A phenylalanine on a helix, with aspartates a turn away on either side, is the landmark of this site. The target is a RelE/ParE family toxin of a type II toxin-antitoxin system from an unclassified Streptomyces, and the binder is a nanobody.

Target sequence: MSWTVTWEPSAVNATVRFLEESPDTLDEVFAASDMLAEDPKPAGSTPWGTSHRRLRVGRWRLLYRIDDANRTLHIEHVGFTA

Starting nanobody: QWQLVESGGGLVQAGGSLRLSCTASGFTGTFYLMGWYRQTAGNEREWVAFIAYTGSTVYADSVKGRFTISRDNAKNTVYLQMNSLKPEDTAVYYCAAKAPGESSISWGQGTPVTVSS

Predicted structure:
């Protein structure tokens, strides 16, 4: 059963900045979000504190919180290394 | 070939409301991001509101609390409910979307909104 994935407004805002300048880079981060819905703890992710994990996909870095009670992942921060 | 088609723009008095729609006719997938930009005469386009394919939303500070973006993924359609409109919201509103695998964003033709005082 897949998880629900939500993005914090600041994380969505980080992707919106790429719409005009480099929209092709967005495929990786959104594909990573889809992957997390099927596997919240993929091989490339590491624990961060008690409820969070970090994931690197290509040049994107994601920080997300695992909310077991609601079966939801909350993408709290995304960053891109140019 | 698919297109973004906007509707719902027009003339409204300050304090009034309008609802914009944008449909991706002919597209069979799901957009990663869909949303709205606006442009006033002599200025660059500015983003207004976006919704991700997951349903997560973001708003520009100037419209928070007044505008609401929503979508219907089955129809590849987004809606922008614009309440408490101000003359400063007068602009041409453009639908914009990022589809998977495409190297550029897609733009609609624009729908003008005029808010009179």
């Amino acid at each position: 059963m897949s998880w629900t994935v939500t993005w914090e407004p600041s994380a969505v805002n980080a992707t919106v900045r790429f719409l005009e300048e480099s929209p092709d880079t967005l495929d990786e981060v959104f594909a990573a979000s889809d992957m997390l819905a099927e596997d919240p703890k993929p091989a490339g992710s590491t624990p961060w504190g008690t409820s969070h994990r970090r994931l690197r996909v290509g040049r994107w870095r994601l920080l997300y919180r695992i909310d077991d009670a609601n079966r939801t992942l909350h993408i709290e921060h995304v960053g891109f290394t140019a | 070939q698919w297109q973004l088609v906007e509707s719902g723009g027009g003339l409204v008095q300050a304090g009034g409301s309008l609802r914009l729609s944008c449909t991706a006719s002919g597209f069979t997938g799901t957009f990663y991001l869909m949303g709205w930009y606006r442009q006033t005469a002599g200025n660059e386009r500015e983003w207004v509101a976006f919704i991700a394919y997951t349903g997560s939303t973001v708003y520009a500070d100037s419209v928070k609390g007044r505008f609401t973006i929503s979508r219907d993924n089955a129809k590849n359609t987004v809606y922008l409910q614009m309440n408490s409109l101000k003359p400063e919201d007068t602009a041409v509103y453009y639908c914009a979307a990022k589809a998977p695998g495409e190297s550029s964003i897609s733009w609609g033709q624009g729908t003008p909104v005029t808010v009179s005082s």

All structures, and all verdicts on whether binding rises, falls or holds, come from computation rather than measurement. Numbering runs sequentially along each chain, following no antibody scheme. Each candidate mutates the working design, the best nanobody so far.

## Candidate 1

Problem: Ile105 in the binder's CDR3 loop rests on target Leu19 and Pro23. What happens to binding with I105V?

Solution: Predicted binding improves, and I105V joins the working design. The shorter valine touches the same residues, so contacts alone do not explain the gain.

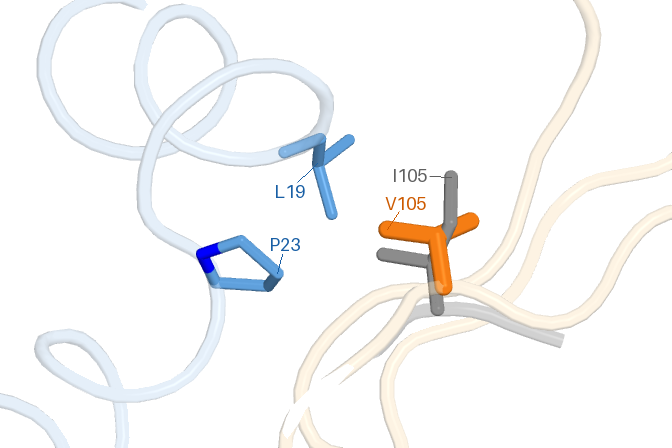
I105V, with the old side chain gray, the new one orange, and target Leu19 and Pro23 blue. Dashes in these pictures mark polar contacts in a single prediction; the text goes by what most predictions agree on, which may be fewer bonds.

## Candidate 2

Problem: Val58 in CDR2 lies against target Pro9, Val12 and Asn13. After V58T, how well does the nanobody bind?

Solution: Far less well, by prediction, with no reliable placement on the target. Trading a methyl for a hydroxyl may be costly in this version of the binder.

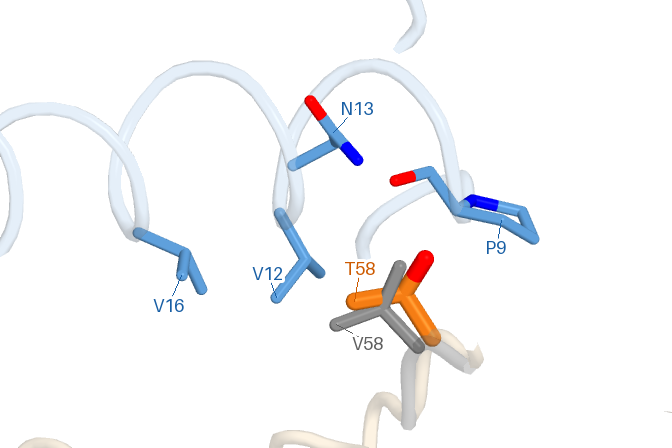
V58T overlaid on the earlier pose, near target Pro9, Val12 and Asn13.

## Candidate 3

Problem: Tyr32 in CDR1 leans on target Asp27 and Phe30. Does Y32L disrupt association?

Solution: Yes, modelled association suffers severely, and the pose becomes uncertain. The interface at this stage may depend on the broad aromatic ring.

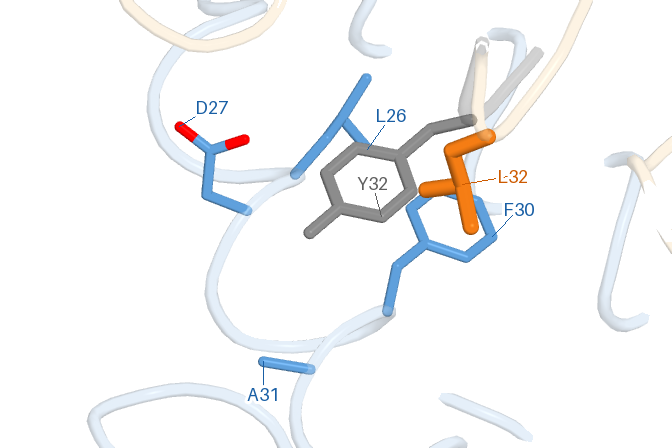
Y32L overlaid on the earlier pose, near target Asp27 and Phe30.

## Candidate 4

Problem: Binder Val58 meets target Pro9, Val12 and Asn13, while Pro100 in CDR3 grazes target Asp27. If your budget covers only improvements, does V58T with P100K qualify?

Solution: It qualifies; predicted binding rises, and both mutations are kept. Thr58 retains valine's packing and hydrogen-bonds to the backbone of target Pro9. Since V58T alone fares badly, P100K matters here. Lys100 hardly reaches target Asp27, so it may act through longer-range attraction or a freer loop.

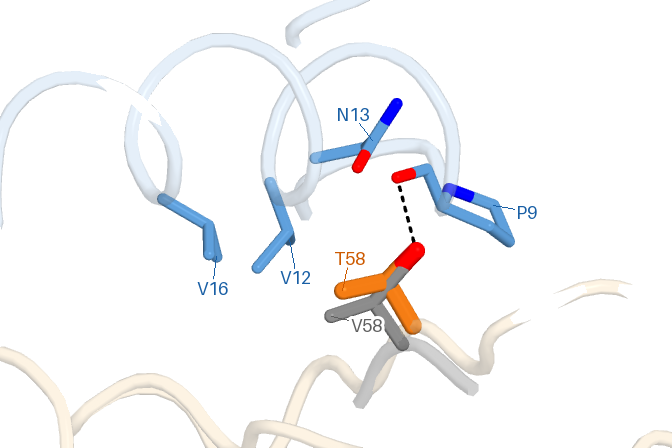
V58T beside target Pro9, Val12 and Asn13.

## Candidate 5

Problem: Leu33 in CDR1 nestles among target Thr15, Val16, Leu19 and Phe30. How should L33F compare with the working design?

Solution: Expected binding is greatly impaired, and no dependable pose emerges. A rigid ring is probably too bulky for this largely hydrophobic patch.

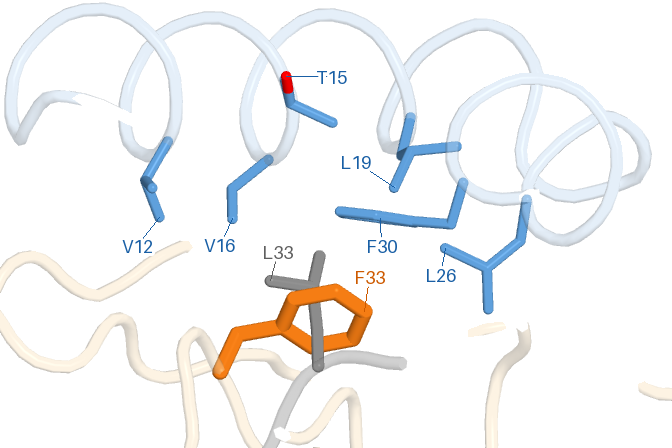
L33F among target Thr15, Val16, Leu19 and Phe30.

## Candidate 6

Problem: Ala99 in CDR3 only brushes target Asp27. What is the expected outcome of A99R?

Solution: Sharply diminished predicted binding, with the pose unresolved. Despite the nearby negative charge, a long arginine may disturb the loop's shape.

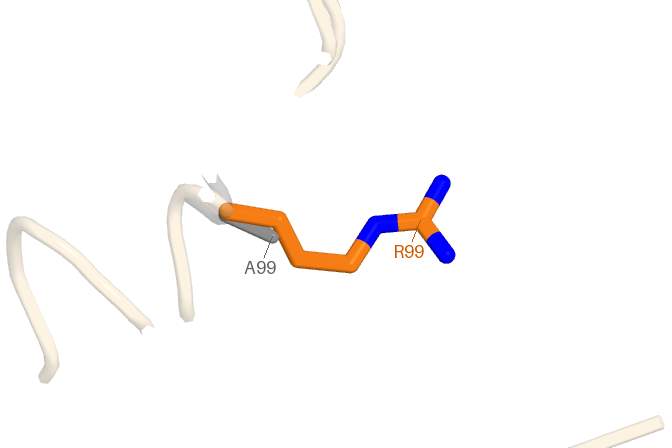
A99R overlaid on the earlier pose, with no target residue close enough to draw.

## Candidate 7

Problem: Binder Ala99 and Lys100 both skim target Asp27. What happens to binding with A99K and K100R?

Solution: Computed binding deteriorates badly, leaving no trustworthy pose. A long side chain at position 99 is again suspect, but the two effects cannot be separated.

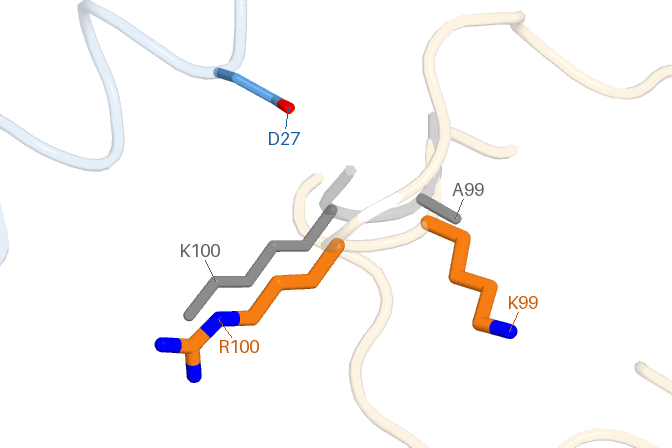
A99K and K100R overlaid on the earlier pose, near target Asp27.

## Candidate 8

Problem: Binder Leu33 contacts target Thr15, Val16, Leu19 and Phe30. After L33M, how well does the nanobody bind?

Solution: About as well as before, by prediction, so Leu33 stays. Methionine reaches the same partners, probably because it is flexible and hydrophobic. Binder Thr58 shifts its hydrogen bond from target Pro9 to Asn13, and binder Phe50 leaves target Val16.

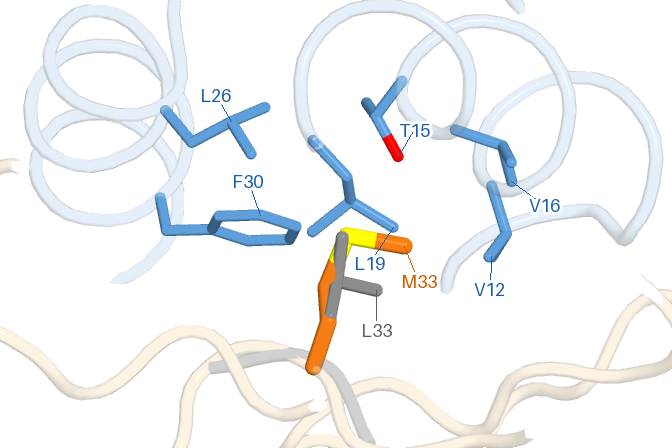
L33M among target Thr15, Val16, Leu19 and Phe30.

## Candidate 9

Problem: Tyr53 in CDR2 presses against target Phe30 and Asp34, hydrogen-bonding to the former's backbone and to the latter. Binder Ala99 grazes target Asp27. Does Y53A with A99K disrupt association?

Solution: Yes, severely in the model, which finds no convincing pose. Alanine lacks tyrosine's ring and hydroxyl, a plausible cause, though Lys99 may also be responsible.

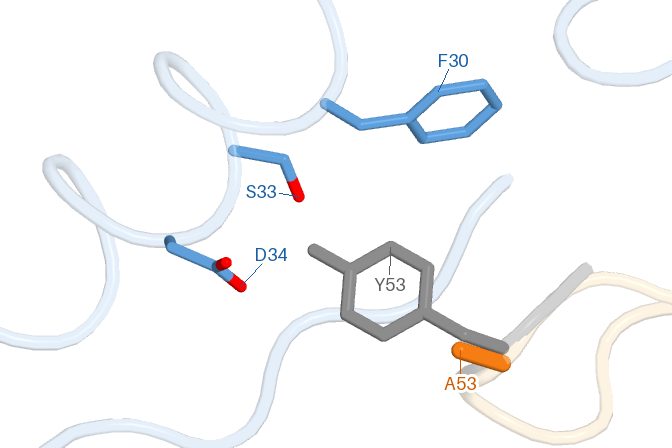
Y53A overlaid on the earlier pose, near target Phe30, Ser33 and Asp34.

## Candidate 10

Problem: Binder Thr58 touches target Pro9, Val12 and Asn13 and hydrogen-bonds to that proline's backbone. Does T58N qualify as an improvement?

Solution: It does not; predicted binding falls steeply. Asn58 makes no consistent contact with the target, suggesting that polarity cannot replace threonine's compact, branched shape.

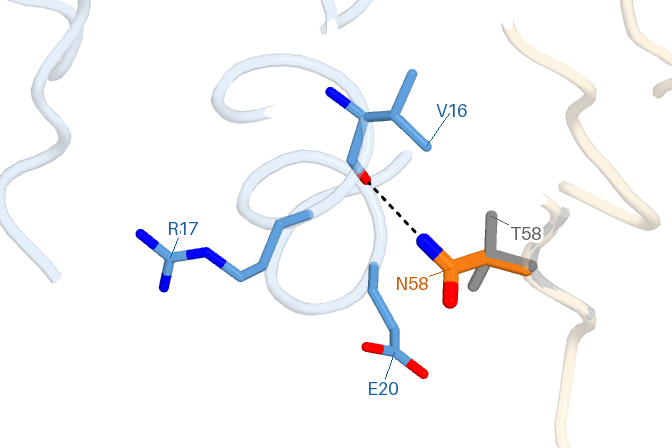
T58N with the old binder overlaid on the new pose, near target Val16, Arg17 and Glu20.

## Candidate 11

Problem: Binder Leu33 sits among target Thr15, Val16, Leu19 and Phe30, while Thr57 in CDR2 scarcely meets target Pro9 and Val12. How should L33Y with T57V compare with the working design?

Solution: Expected binding is heavily impaired, and the placement is uncertain. Crowding by a ring at position 33 would fit the L33F result, although T57V may contribute.

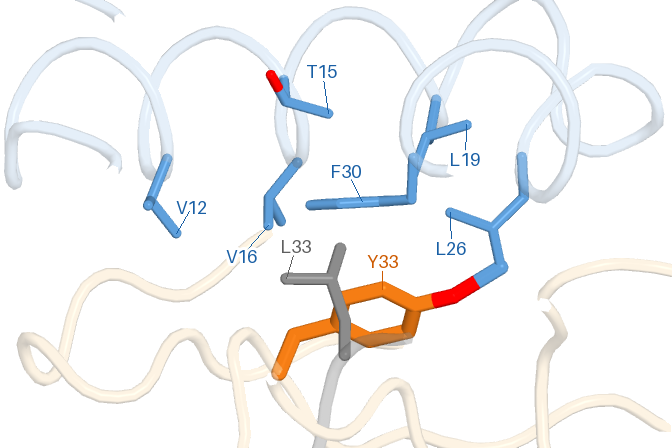
L33Y among target Thr15, Val16, Leu19 and Phe30.

## Candidate 12

Problem: Lys98 in CDR3 lies along target Pro23 and Leu26 and forms a salt bridge with target Asp27. What is the expected outcome of K98W?

Solution: Greatly diminished predicted binding. Trp98 keeps only target Leu26, and the pose shifts, pulling binder Leu33 off target Thr15 and Leu19. Both lost charge and added bulk probably hurt.

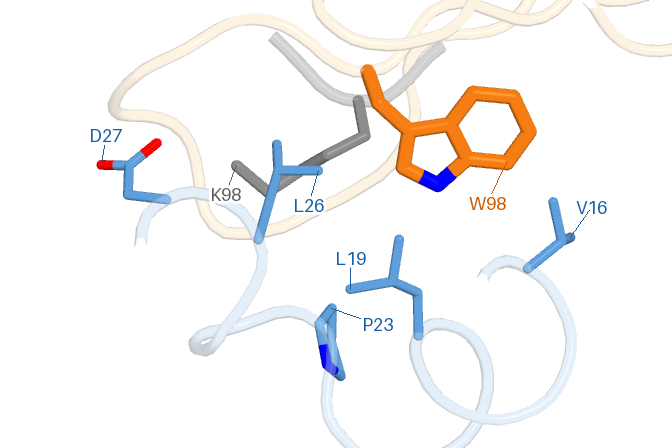
K98W near target Pro23, Leu26 and Asp27.

## Candidate 13

Problem: Ala52 in CDR2 just reaches target Phe30. What happens to binding with A52I?

Solution: Modelled binding improves, and A52I is carried forward. Isoleucine contacts target Trp7, Val12 and Phe30, apparently filling hydrophobic space that alanine leaves empty.

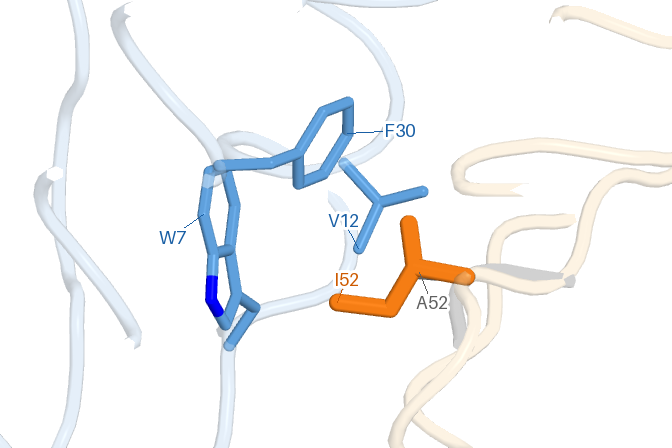
A52I beside target Trp7, Val12 and Phe30.

## Candidate 14

Problem: In CDR2, Phe50 covers target Val16 and Leu19, while Thr58 meets target Pro9, Val12 and Asn13, with a hydrogen bond to the proline's backbone. After F50T and T58I, how well does the nanobody bind?

Solution: Much less well, by prediction. Thr50 misses target Leu19, Ile58 packs without the hydrogen bond, and binder Leu33 loses target Val16 and Phe30. New contacts elsewhere apparently cannot compensate, and either mutation could be responsible.

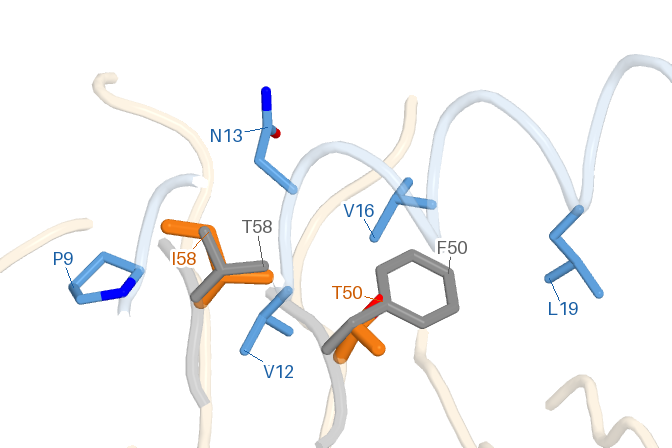
F50T and T58I near target Pro9, Val12, Asn13, Val16 and Leu19.

## Candidate 15

Problem: Binder Ile52 touches target Trp7, Val12 and Phe30, and binder Ala99 skims target Asp27. Does I52W with A99H disrupt association?

Solution: Yes, predicted association is strongly disrupted. Trp52 loses target Val12, His99 makes only glancing contact, and binder Tyr53 lets go of target Phe30. Tryptophan may crowd its neighbour, but histidine's part is not isolated.

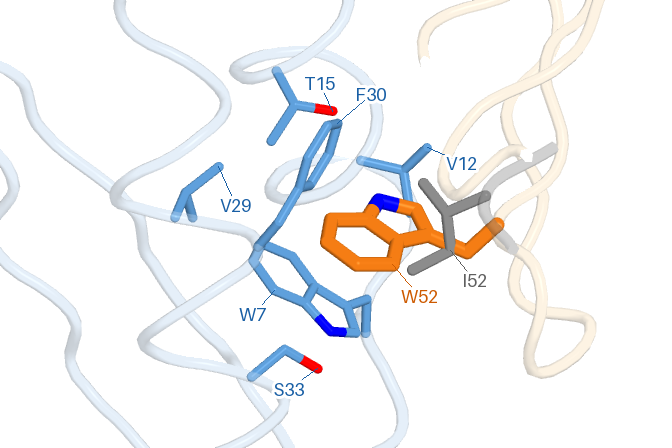
I52W near target Trp7, Val12 and Phe30.

## Candidate 16

Problem: Binder Tyr32 rests on target Asp27 and Phe30, and the backbone of Gly101 in CDR3 hydrogen-bonds to that aspartate. Does Y32L with G101H qualify as an improvement?

Solution: It does not; computed binding is flat, and neither is kept. Both positions preserve their contacts, though binder Leu33 loses target Phe30. The backbone bond apparently does not require glycine.

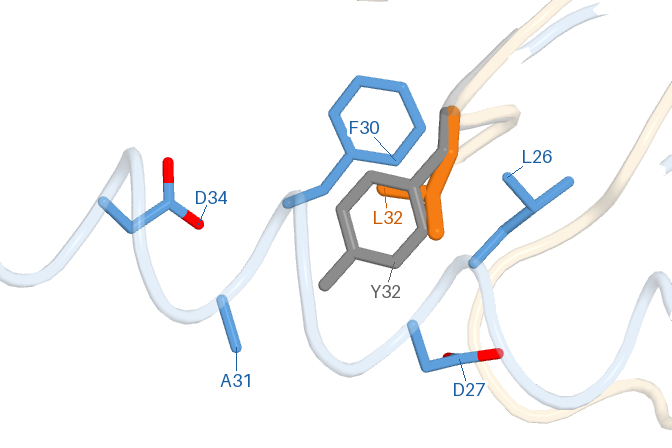
Y32L near target Leu26, Asp27 and Phe30.

## Candidate 17

Problem: Binder Leu33 lies against target Thr15, Val16, Leu19 and Phe30. How should L33D compare with the working design?

Solution: Expected binding is far weaker. Asp33 retains only target Phe30, and burying a charge on this greasy surface is probably expensive.

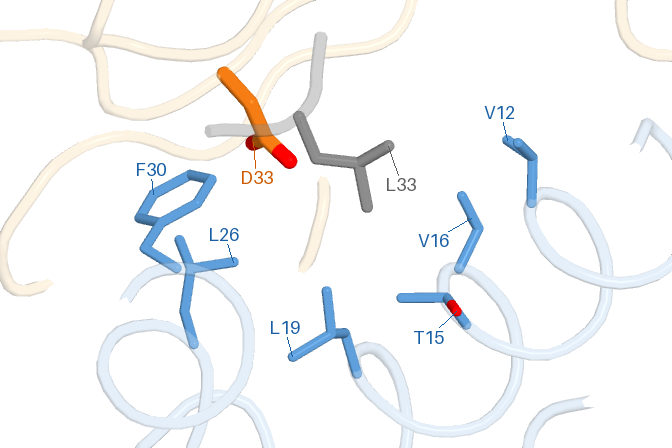
L33D among target Thr15, Val16, Leu19 and Phe30.

## Candidate 18

Problem: Binder Tyr32 still contacts target Asp27 and Phe30. What is the expected outcome of Y32L alone in the current working design?

Solution: Essentially unchanged predicted binding, so Tyr32 stays. Leucine keeps both partners, while binder Leu33 loses target Phe30. The mutations adopted since candidate 3 may steady the interface enough to make the ring dispensable.

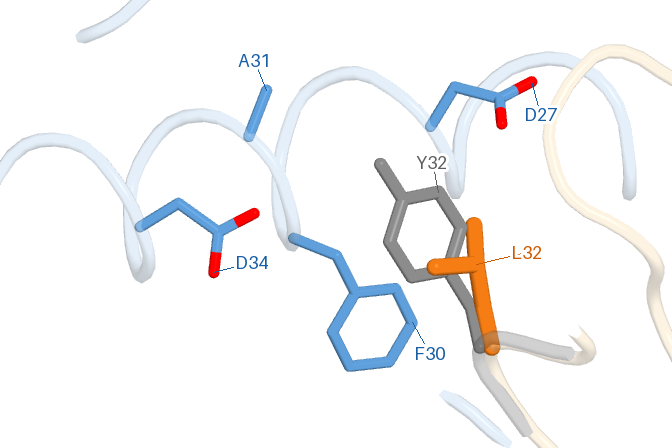
Y32L near target Asp27, Phe30, Ala31 and Asp34.

## What the target wants

The best design carries A52I, V58T, P100K and I105V. It is predicted to bind far better than the start, with a confidently modelled interface.

Final sequence: QWQLVESGGGLVQAGGSLRLSCTASGFTGTFYLMGWYRQTAGNEREWVAFIIYTGSTTYADSVKGRFTISRDNAKNTVYLQMNSLKPEDTAVYYCAAKAKGESSVSWGQGTPVTVSS

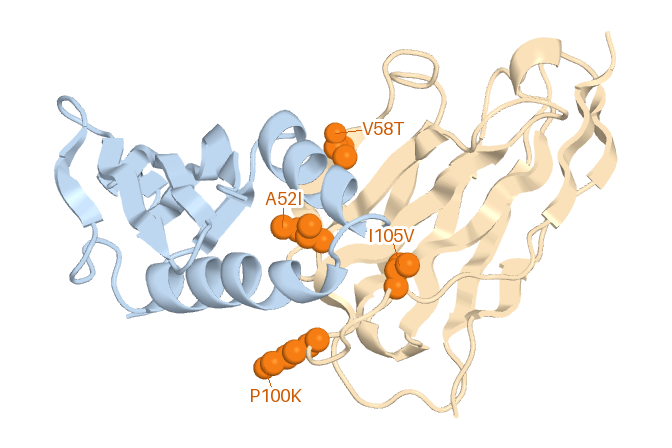
The final complex, with the target pale blue, the binder pale orange and the mutated side chains as orange spheres.

The predictions favor well-fitted hydrophobic side chains at the centre: binder Leu33, Phe50 and Ile52 together cover target Trp7, Val12, Val16, Leu19 and Phe30, with binder Val105 also on target Leu19. Methionine is tolerated at binder position 33.

Around this core, they favor binder Lys98 and the Gly101 backbone facing target Asp27, with binder Tyr53, Ser56 and Thr58 hydrogen-bonding to the target backbone. Context matters: Thr58 is favored only alongside Lys100, and leucine matches Tyr32 only in the later design.

They disfavor rings or a negative charge at binder position 33, asparagine at 58 and tryptophan at 98. Enlarging Ala99, shrinking Phe50 or Tyr53, and placing tryptophan at 52 also look risky, though that evidence comes mostly from paired mutations.